# Interface edits in a nanobody designed against a DUF4189 domain-containing protein

A phenylalanine on a helix was the most distinctive residue of the site on the target, a DUF4189 domain-containing protein from Alphaproteobacteria. The site also included strands bearing aromatic and small nonpolar side chains, and a loop carrying an aspartate. All structures and binding outcomes described here were predicted by computation, and none was measured.

Target sequence: MLRILQTAIVSMALLAGTAMAQSAPQYWVTYAHDTKTGAWGLGWGKTDRQATINDALSRCAKPGCKSGDVTLARCIAAAQGTQGGPWFAAGNDANTAQGHAMRFCRNGGAGSTCEVQAVRCGG

Starting nanobody (VHH): QLQLVESGGGLVQAGGSLRLSCTASGSYALVGWFRQGPGKEREFVAVIISSTGSTYYVDSVKGRFTISRDNAKNTLYLQMNSLKSEDTAVYYCAAGRDPFFFFFAYWGKGTRVTVSS

Backbone model:
Amino acid sequence: MLRILQTAIVSMALLAGTAMAQSAPQYWVTYAHDTKTGAWGLGWGKTDRQATINDALSRCAKPGCKSGDVTLARCIAAAQGTQGGPWFAAGNDANTAQGHAMRFCRNGGAGSTCEVQAVRCGG
Amino acid sequence: QLQLVESGGGLVQAGGSLRLSCTASGSYALVGWFRQGPGKEREFVAVIISSTGSTYYVDSVKGRFTISRDNAKNTLYLQMNSLKSEDTAVYYCAAGRDPFFFFFAYWGKGTRVTVSS
Repeated sequence: MLRILQTAIVSMALLAGTAMAQSAPQYWVTYAHDTKTGAWGLGWGKTDRQATINDALSRCAKPGCKSGDVTLARCIAAAQGTQGGPWFAAGNDANTAQGHAMRFCRNGGAGSTCEVQAVRCGG
Repeated sequence: QLQLVESGGGLVQAGGSLRLSCTASGSYALVGWFRQGPGKEREFVAVIISSTGSTYYVDSVKGRFTISRDNAKNTLYLQMNSLKSEDTAVYYCAAGRDPFFFFFAYWGKGTRVTVSS
């Protein structure tokens, strides 16, 4: 019966499986925002979802900070203008993330005053 | 429970028009359309930002495509005019609830659009 072979395969697969399982890591991104104070922070570049949330909250650094949606992406960007925001976007590269963040900012109420405030990428 | 269902795809000659529909009940901060062409990654097409009513489009469709919503029918539309072969794709309706994050957590199954020369 192949049960002994399956046990040996599992032992051999530990050496080979680490290469396959870890050849293309999936990064999480999120933000945290305190709408009362305007504080915010980004989380990026980690394979652990909760650790990414904790990073964003720590960088936001206010008691009212709350995390937003959390997603798999390599990059996250923040844009802000003189009113409203900030606005955040995820992307597979820095240009995509910041392009979406800027367009969201311009169309979300801040118009031509929008500027990229941060772009962060894992890997 | 949010469900997004697209319809209206089909075969159309270059220069022609199609209107896509998406039934989408509920309250969303973002509603929009994405597409994935043969051998390409999914790309953004158009969005309505619910808080302002503002719309914006990827540059390649500006002036040809119009996104709109009929709130009474809970229906999102994409009017596609002056279609080109490069508009051939599966079109996806998408929605997001986070008013600060350009991220779409809810997706339809897609409707195929083929533009022939």

Numbering is sequential along each chain and follows no antibody scheme. In the starting model, binder residues including Leu30, Ile49 and Tyr56 met the helical face around target Phe104, while the binder loop from Asp98 to Phe103 lay against target Tyr31, Asp69 and the strand from Phe88 to Ala90. Each round edited the best design so far, called the incumbent.

(1) Once Gly96Ser was made, the predicted interaction with the target was strengthened. Glycine had made no consistent target contact, and serine only grazed target Asp69, so the contacts did not explain the gain. The edit was carried forward.

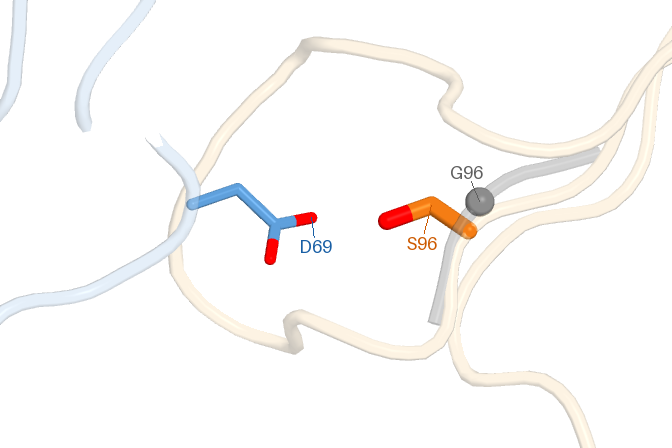
Gly96Ser near target Asp69, with the old side chain in gray, the new one in orange and target residues in blue. These views use one predicted model apiece and draw its polar contacts as dashes; the description keeps to bonds found in a majority of the models.

(2) Applied to the incumbent, Thr55Tyr + Phe100His + Ala105Lys favored predicted binding. Histidine kept the phenylalanine's packing against target Tyr31 and Phe88 and its backbone pairing with Phe88, but exchanged contacts with target His33 and Thr35 for a hydrogen bond to the backbone of target Pro86. Binder position 55 still only brushed target Asn107, the lysine lightly touched target Asp69, and binder Tyr56 lost contact with target Phe104. No single edit could be credited, and all three were retained.

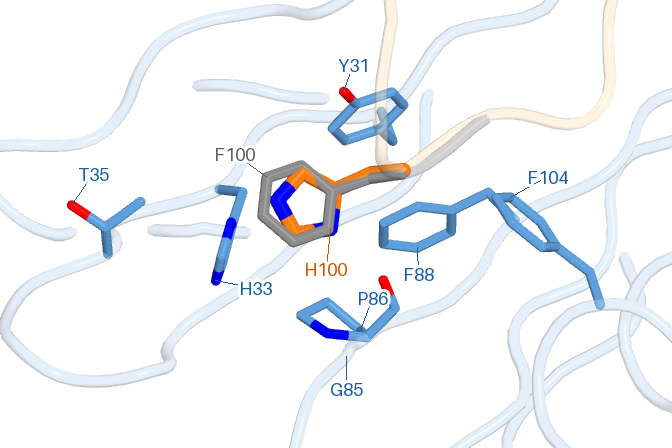
Phe100His with target Tyr31, His33, Thr35, Pro86 and Phe88.

(3) Predicted binding with Leu30Gln + Ile49Gln + Phe101Met worsened greatly. Both glutamines still met target Phe104, but placed polar amides against its nonpolar ring. Methionine reached target Tyr31, Phe88 and Ala90 while losing the phenylalanine's contacts with target Asp69, Thr71, Ile76 and Ala89. Either the added polarity or the poorer filling could have been responsible, and the set was discarded.

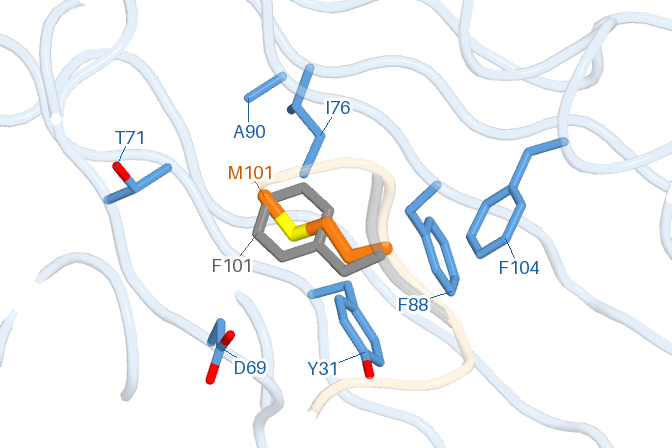
Phe101Met with target Tyr31, Asp69, Thr71, Ile76, Phe88 and Ala90.

(4) This round modeled Asp98His, which appeared to impair binding severely. Aspartate had hydrogen-bonded to target Tyr31 and the backbone of target Asp69, despite that residue's like charge. Histidine bonded to Asp69 but left Tyr31, and binder His100 shifted from target Tyr31 and Phe88 to Trp87. The aspartate, which was kept, may have helped to seat the binder loop.

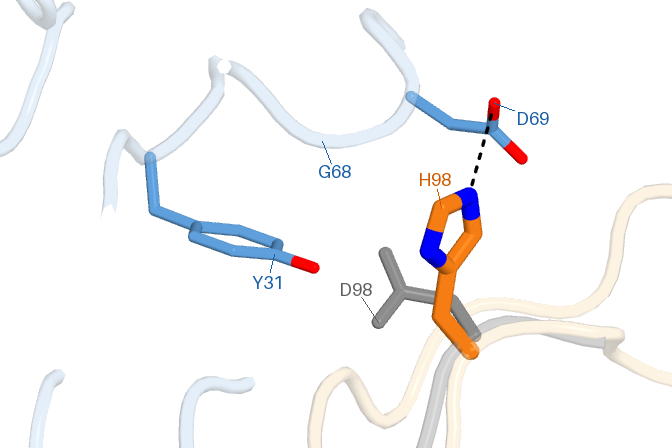
Asp98His with target Tyr31, Gly68 and Asp69.

(5) Once Ser54Gly was made, the computed interaction was strengthened. Serine had packed against target Asn107 and hydrogen-bonded to its backbone, whereas glycine hardly reached it. However, binder Tyr56 recovered a hydrogen bond to target His100 seen in the starting model. Glycine's backbone freedom possibly let this segment settle better against the helix. The edit joined the incumbent.

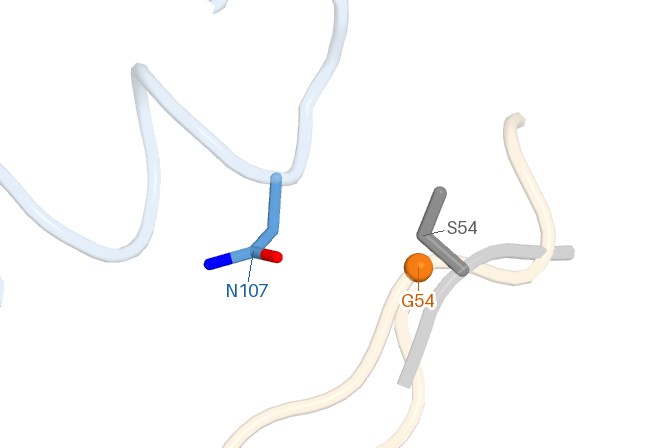
Ser54Gly beside target Asn107.

(6) Applied to the incumbent, Asp98Lys strongly disfavored predicted binding. Lysine lay against target Asp69 without the aspartate's hydrogen bonds. Binder His100 again moved from target Tyr31 and Phe88 to Trp87, and a salt bridge that binder Lys105 had by then formed with target Asp69 disappeared. Hydrogen-bond geometry seemed to matter more here than an opposite charge, and the edit was dropped.

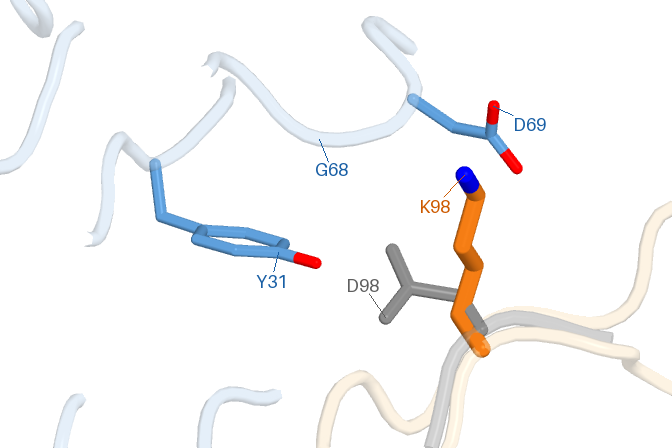
Asp98Lys with target Tyr31, Gly68 and Asp69.

(7) Modeled binding with Tyr56His worsened. Histidine still packed against target Arg103 and formed a hydrogen bond with target Asn107, but the tyrosine's bond to target His100 was lost, as was the backbone pairing of binder Phe102 with target Ala90. A new backbone bond from binder Tyr55 to target Asn107 did not compensate. The shorter side chain probably spanned the helical face less well, and tyrosine stayed.

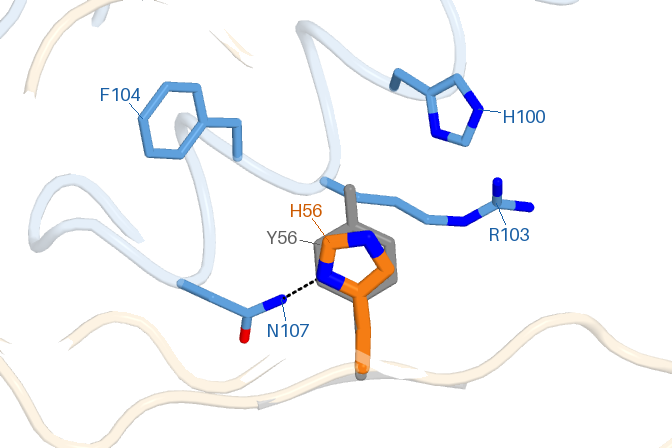
Tyr56His with target His100, Arg103, Phe104 and Asn107.

(8) The edit modeled next was Ile49Tyr, and it appeared to impair binding. Tyrosine kept contact with target Phe104 and Asn107 and reached Arg103 in place of Gly108. Binder Ser51 and Thr52 gained hydrogen bonds to target Asn107, but binder Tyr56 lost its packing there and its bond to target His100. The bulky ring may have displaced its neighbors, and it was not adopted.

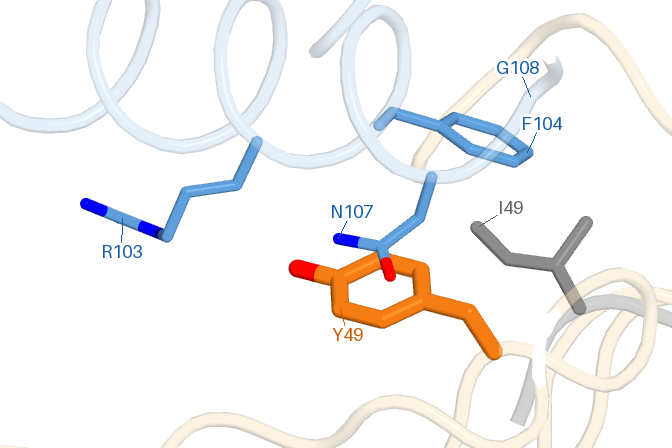
Ile49Tyr with target Arg103, Phe104, Asn107 and Gly108.

(9) Once Thr52Ser was made, the predicted interaction remained much as in the incumbent. Both residues hydrogen-bonded to the backbone of target Asn107 and rested against target Gly108, suggesting that threonine's methyl group added little. With no clear gain, threonine was retained.

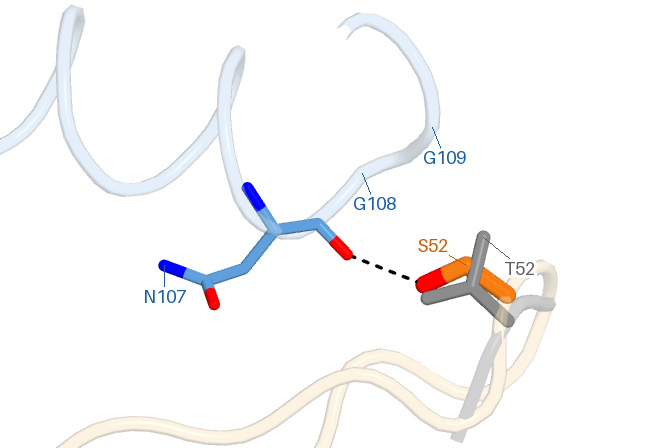
Thr52Ser with target Asn107, Gly108 and Gly109.

(10) Applied to the incumbent, Ile49His heavily disfavored computed binding. Histidine touched target Phe104 but no longer Asn107 or Gly108. Farther away, binder His100 lost its packing against target Tyr31 and Phe88, and the salt bridge of binder Lys105 broke. A flat, polar ring apparently fitted this patch less well than a branched aliphatic chain. The incumbent stood.

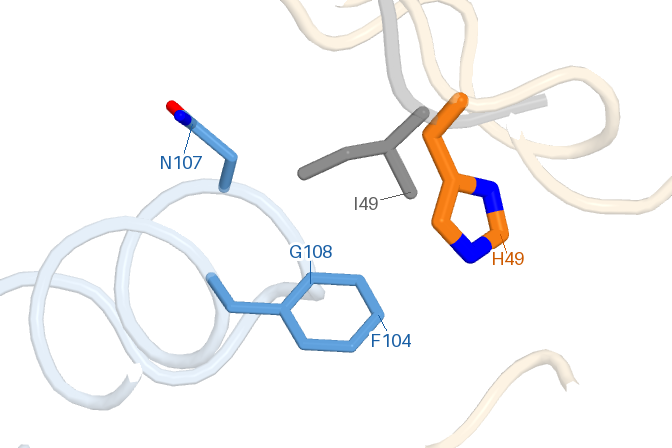
Ile49His with target Phe104, Asn107 and Gly108.

(11) Predicted binding with Leu30Asp worsened sharply. Aspartate contacted target Phe104 as leucine had, but a carboxylate against a nonpolar ring probably gave up hydration for little return. The binder also lost the contacts from His100 to target Phe88, Phe102 to target Ala90, and Lys105 to target Asp69. Leucine was kept.

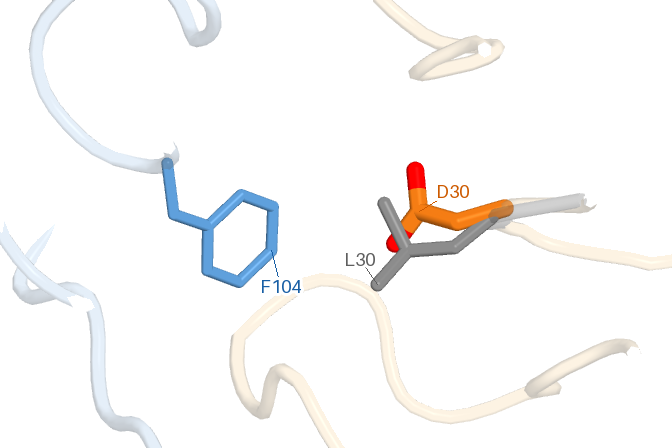
Leu30Asp beside target Phe104.

(12) Tyr56Val was modeled in this round and appeared to impair binding greatly. Valine preserved packing against target Arg103 and Asn107 but had no hydroxyl to bond with target His100, and binder Phe102 again lost its pairing with target Ala90. Together with round 7, this suggested a need for tyrosine's length and polar tip. The edit was rejected.

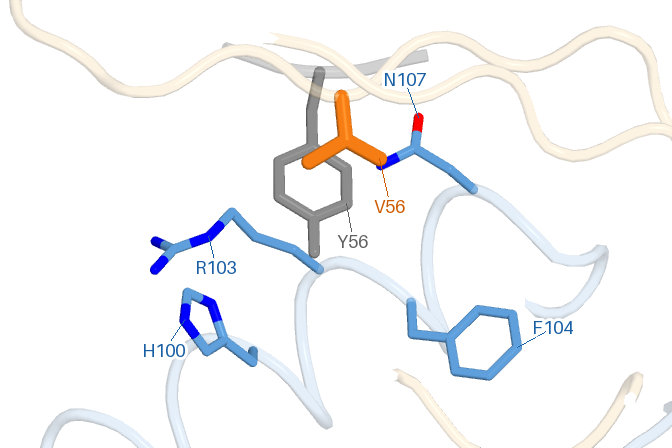
Tyr56Val with target His100, Arg103, Phe104 and Asn107.

(13) Once Tyr55Thr + His100Arg + Phe102Trp were made, the predicted interaction was badly undermined. Binder position 55 remained peripheral. Arginine gained hydrogen bonds to target His33 and the Gly85 backbone but gave up packing against target Tyr31 and Phe88. The larger tryptophan reproduced the phenylalanine's contacts, while binder Tyr56 lost its hydrogen bond and binder Lys105 its salt bridge. The decline could not be assigned to one edit, and none was kept.

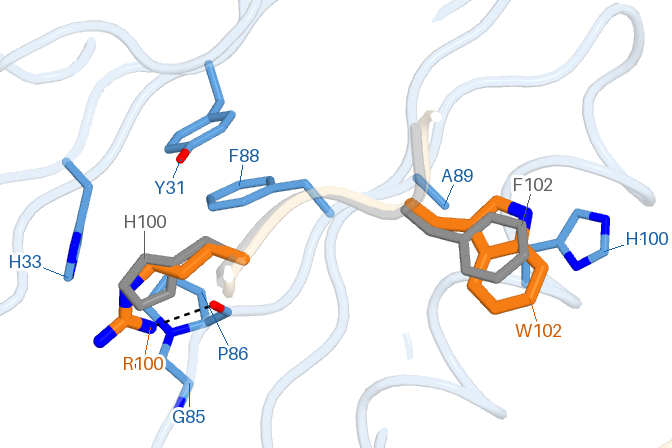
His100Arg + Phe102Trp with target Tyr31, His33, Gly85, Phe88, Ala89 and His100.

(14) Applied to the incumbent, His100Ala was roughly neutral for predicted binding. Alanine lost the packing against target Tyr31 and Phe88 and the hydrogen bond to target Pro86, keeping only the backbone pairing with Phe88. The histidine's side-chain contacts therefore seemed dispensable, and their loss in earlier rounds was more likely a symptom than a cause. Histidine remained in the incumbent.

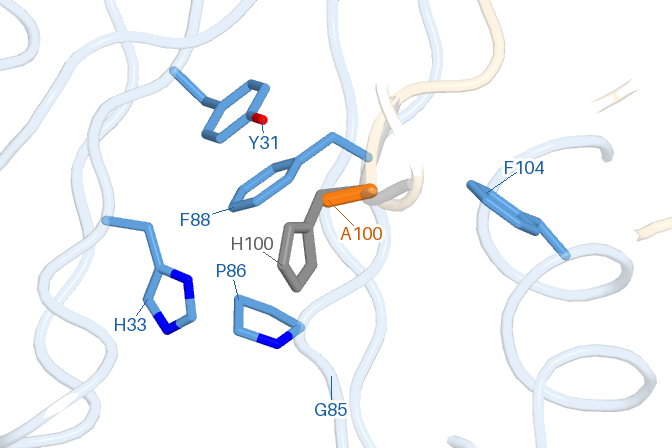
His100Ala with target Tyr31, His33, Pro86 and Phe88.

(15) Computed binding with Phe103Tyr held about level. Either ring lay against target Asp69 and Thr71, and the added hydroxyl formed no hydrogen bond with the target. Binder Tyr56 gained packing against target His100 without evident benefit, and the edit was not carried forward.

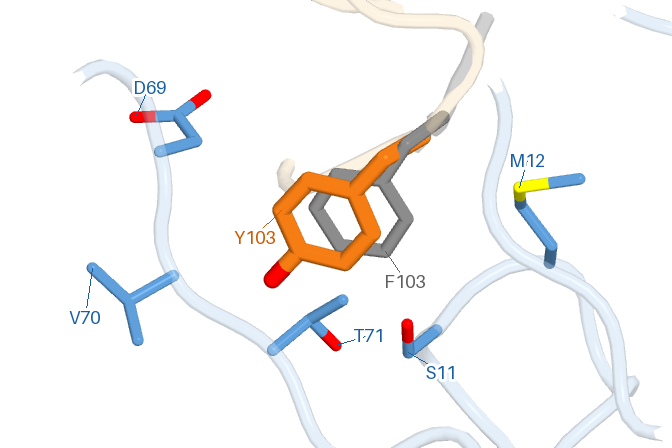
Phe103Tyr with target Asp69, Val70 and Thr71.

(16) This round modeled Ile49Leu + Thr52Arg + Phe101Leu, which appeared to impair binding severely. Binder Leu49 did not reach target Gly108, and arginine lost threonine's hydrogen bond to the target Asn107 backbone. Binder Leu101 retained target Asp69, Phe88 and Ala89 but not Tyr31, Thr71, Ile76 or Ala90. As in round 3, poorer filling of this hydrophobic patch was a plausible cause but was not isolated. The set was discarded.

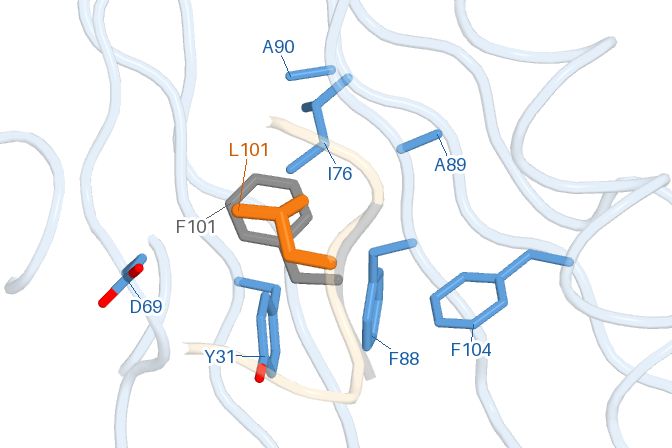
Phe101Leu with target Tyr31, Asp69, Ile76, Phe88, Ala89 and Ala90.

(17) Once Phe102Gln was made, the modeled interaction was greatly undermined. Glutamine still met target Ala89, His100 and Phe104 and paired with the backbone of target Phe88, but no longer with that of Ala90. The binder's Tyr56 hydrogen bond and Lys105 salt bridge also disappeared. A flexible amide was probably a poor substitute for a nonpolar ring between strand and helix. Phenylalanine stayed.

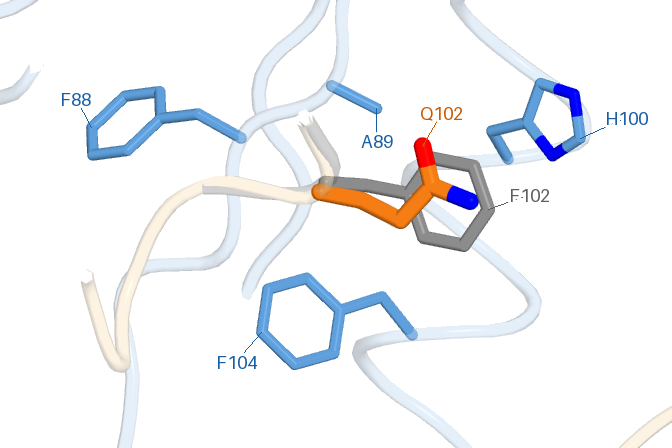
Phe102Gln with target Phe88, Ala89, His100 and Phe104.

(18) Applied to the incumbent, Asp98Asn disfavored predicted binding, though less than histidine or lysine had. Asparagine kept the hydrogen bond to target Tyr31 and removed the like-charge pairing, but lost the packing and backbone bond at target Asp69. The carboxylate's ability to engage both partners apparently outweighed any repulsion, and aspartate was retained.

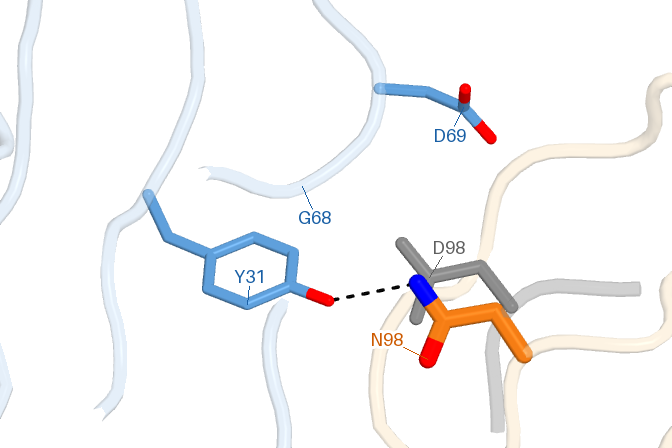
Asp98Asn with target Tyr31, Gly68 and Asp69.

(19) Predicted binding with Phe103Asn held approximately steady. Asparagine gave up the ring's contact with target Asp69 but stayed against target Thr71 and hydrogen-bonded to it, while binder Lys105 gained packing against Asp69. This polar target loop seemed to accept either kind of side chain. The incumbent was unchanged.

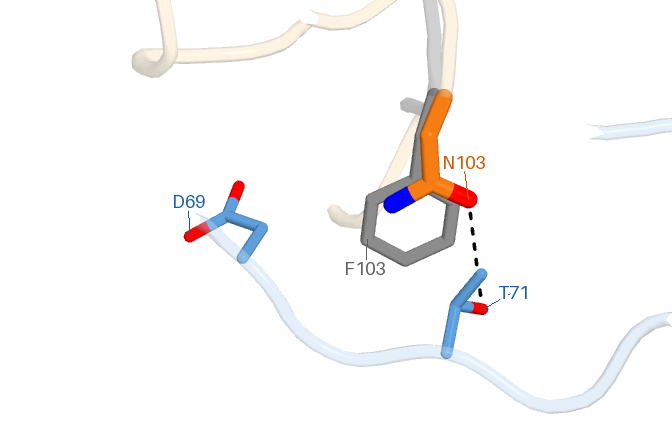
Phe103Asn with target Asp69 and Thr71.

The best design overall emerged from round 5 and carried Ser54Gly + Thr55Tyr + Gly96Ser + Phe100His + Ala105Lys. It was predicted to bind far better than the starting nanobody, and its interface was modeled with confidence.

Final nanobody: QLQLVESGGGLVQAGGSLRLSCTASGSYALVGWFRQGPGKEREFVAVIISSTGGYYYVDSVKGRFTISRDNAKNTLYLQMNSLKSEDTAVYYCAASRDPHFFFFKYWGKGTRVTVSS

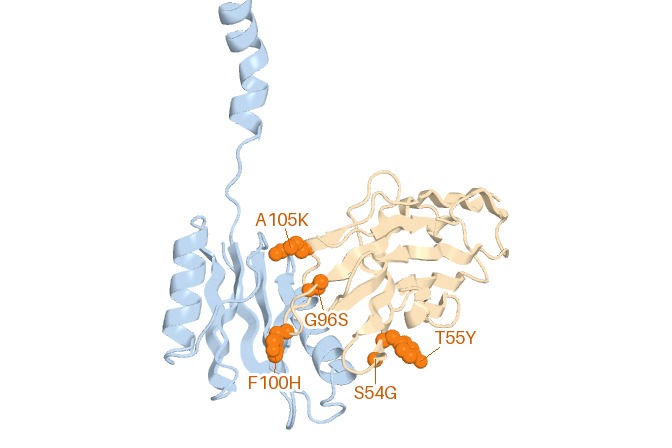
The final complex, with the target in pale blue, the binder in pale orange and the side chains that differ from the start as orange spheres.

Along the target's strands, the predictions favored a binder loop paired through its backbone with target Phe88 and Ala90. Binder Phe102 supplied a nonpolar ring between strand and helix, and binder Phe101 covered the patch around target Tyr31, Ile76 and Phe88, although it was replaced only alongside other edits. Binder position 98 did best with a short carboxylate bonding to both target Tyr31 and the Asp69 backbone. On the helical face, the predictions favored aliphatic binder residues Leu30 and Ile49 against target Phe104, glycine at binder position 54, and a tyrosine at 56 reaching target His100.

The binder tolerated serine at 52, alanine at 100, and tyrosine or asparagine at 103. The changes to avoid, according to the predictions, were an acidic residue at 30, rings at 49, shorter side chains at 56, a polar amide at 102, and replacement of Asp98 merely to relieve its apparent charge conflict with the target.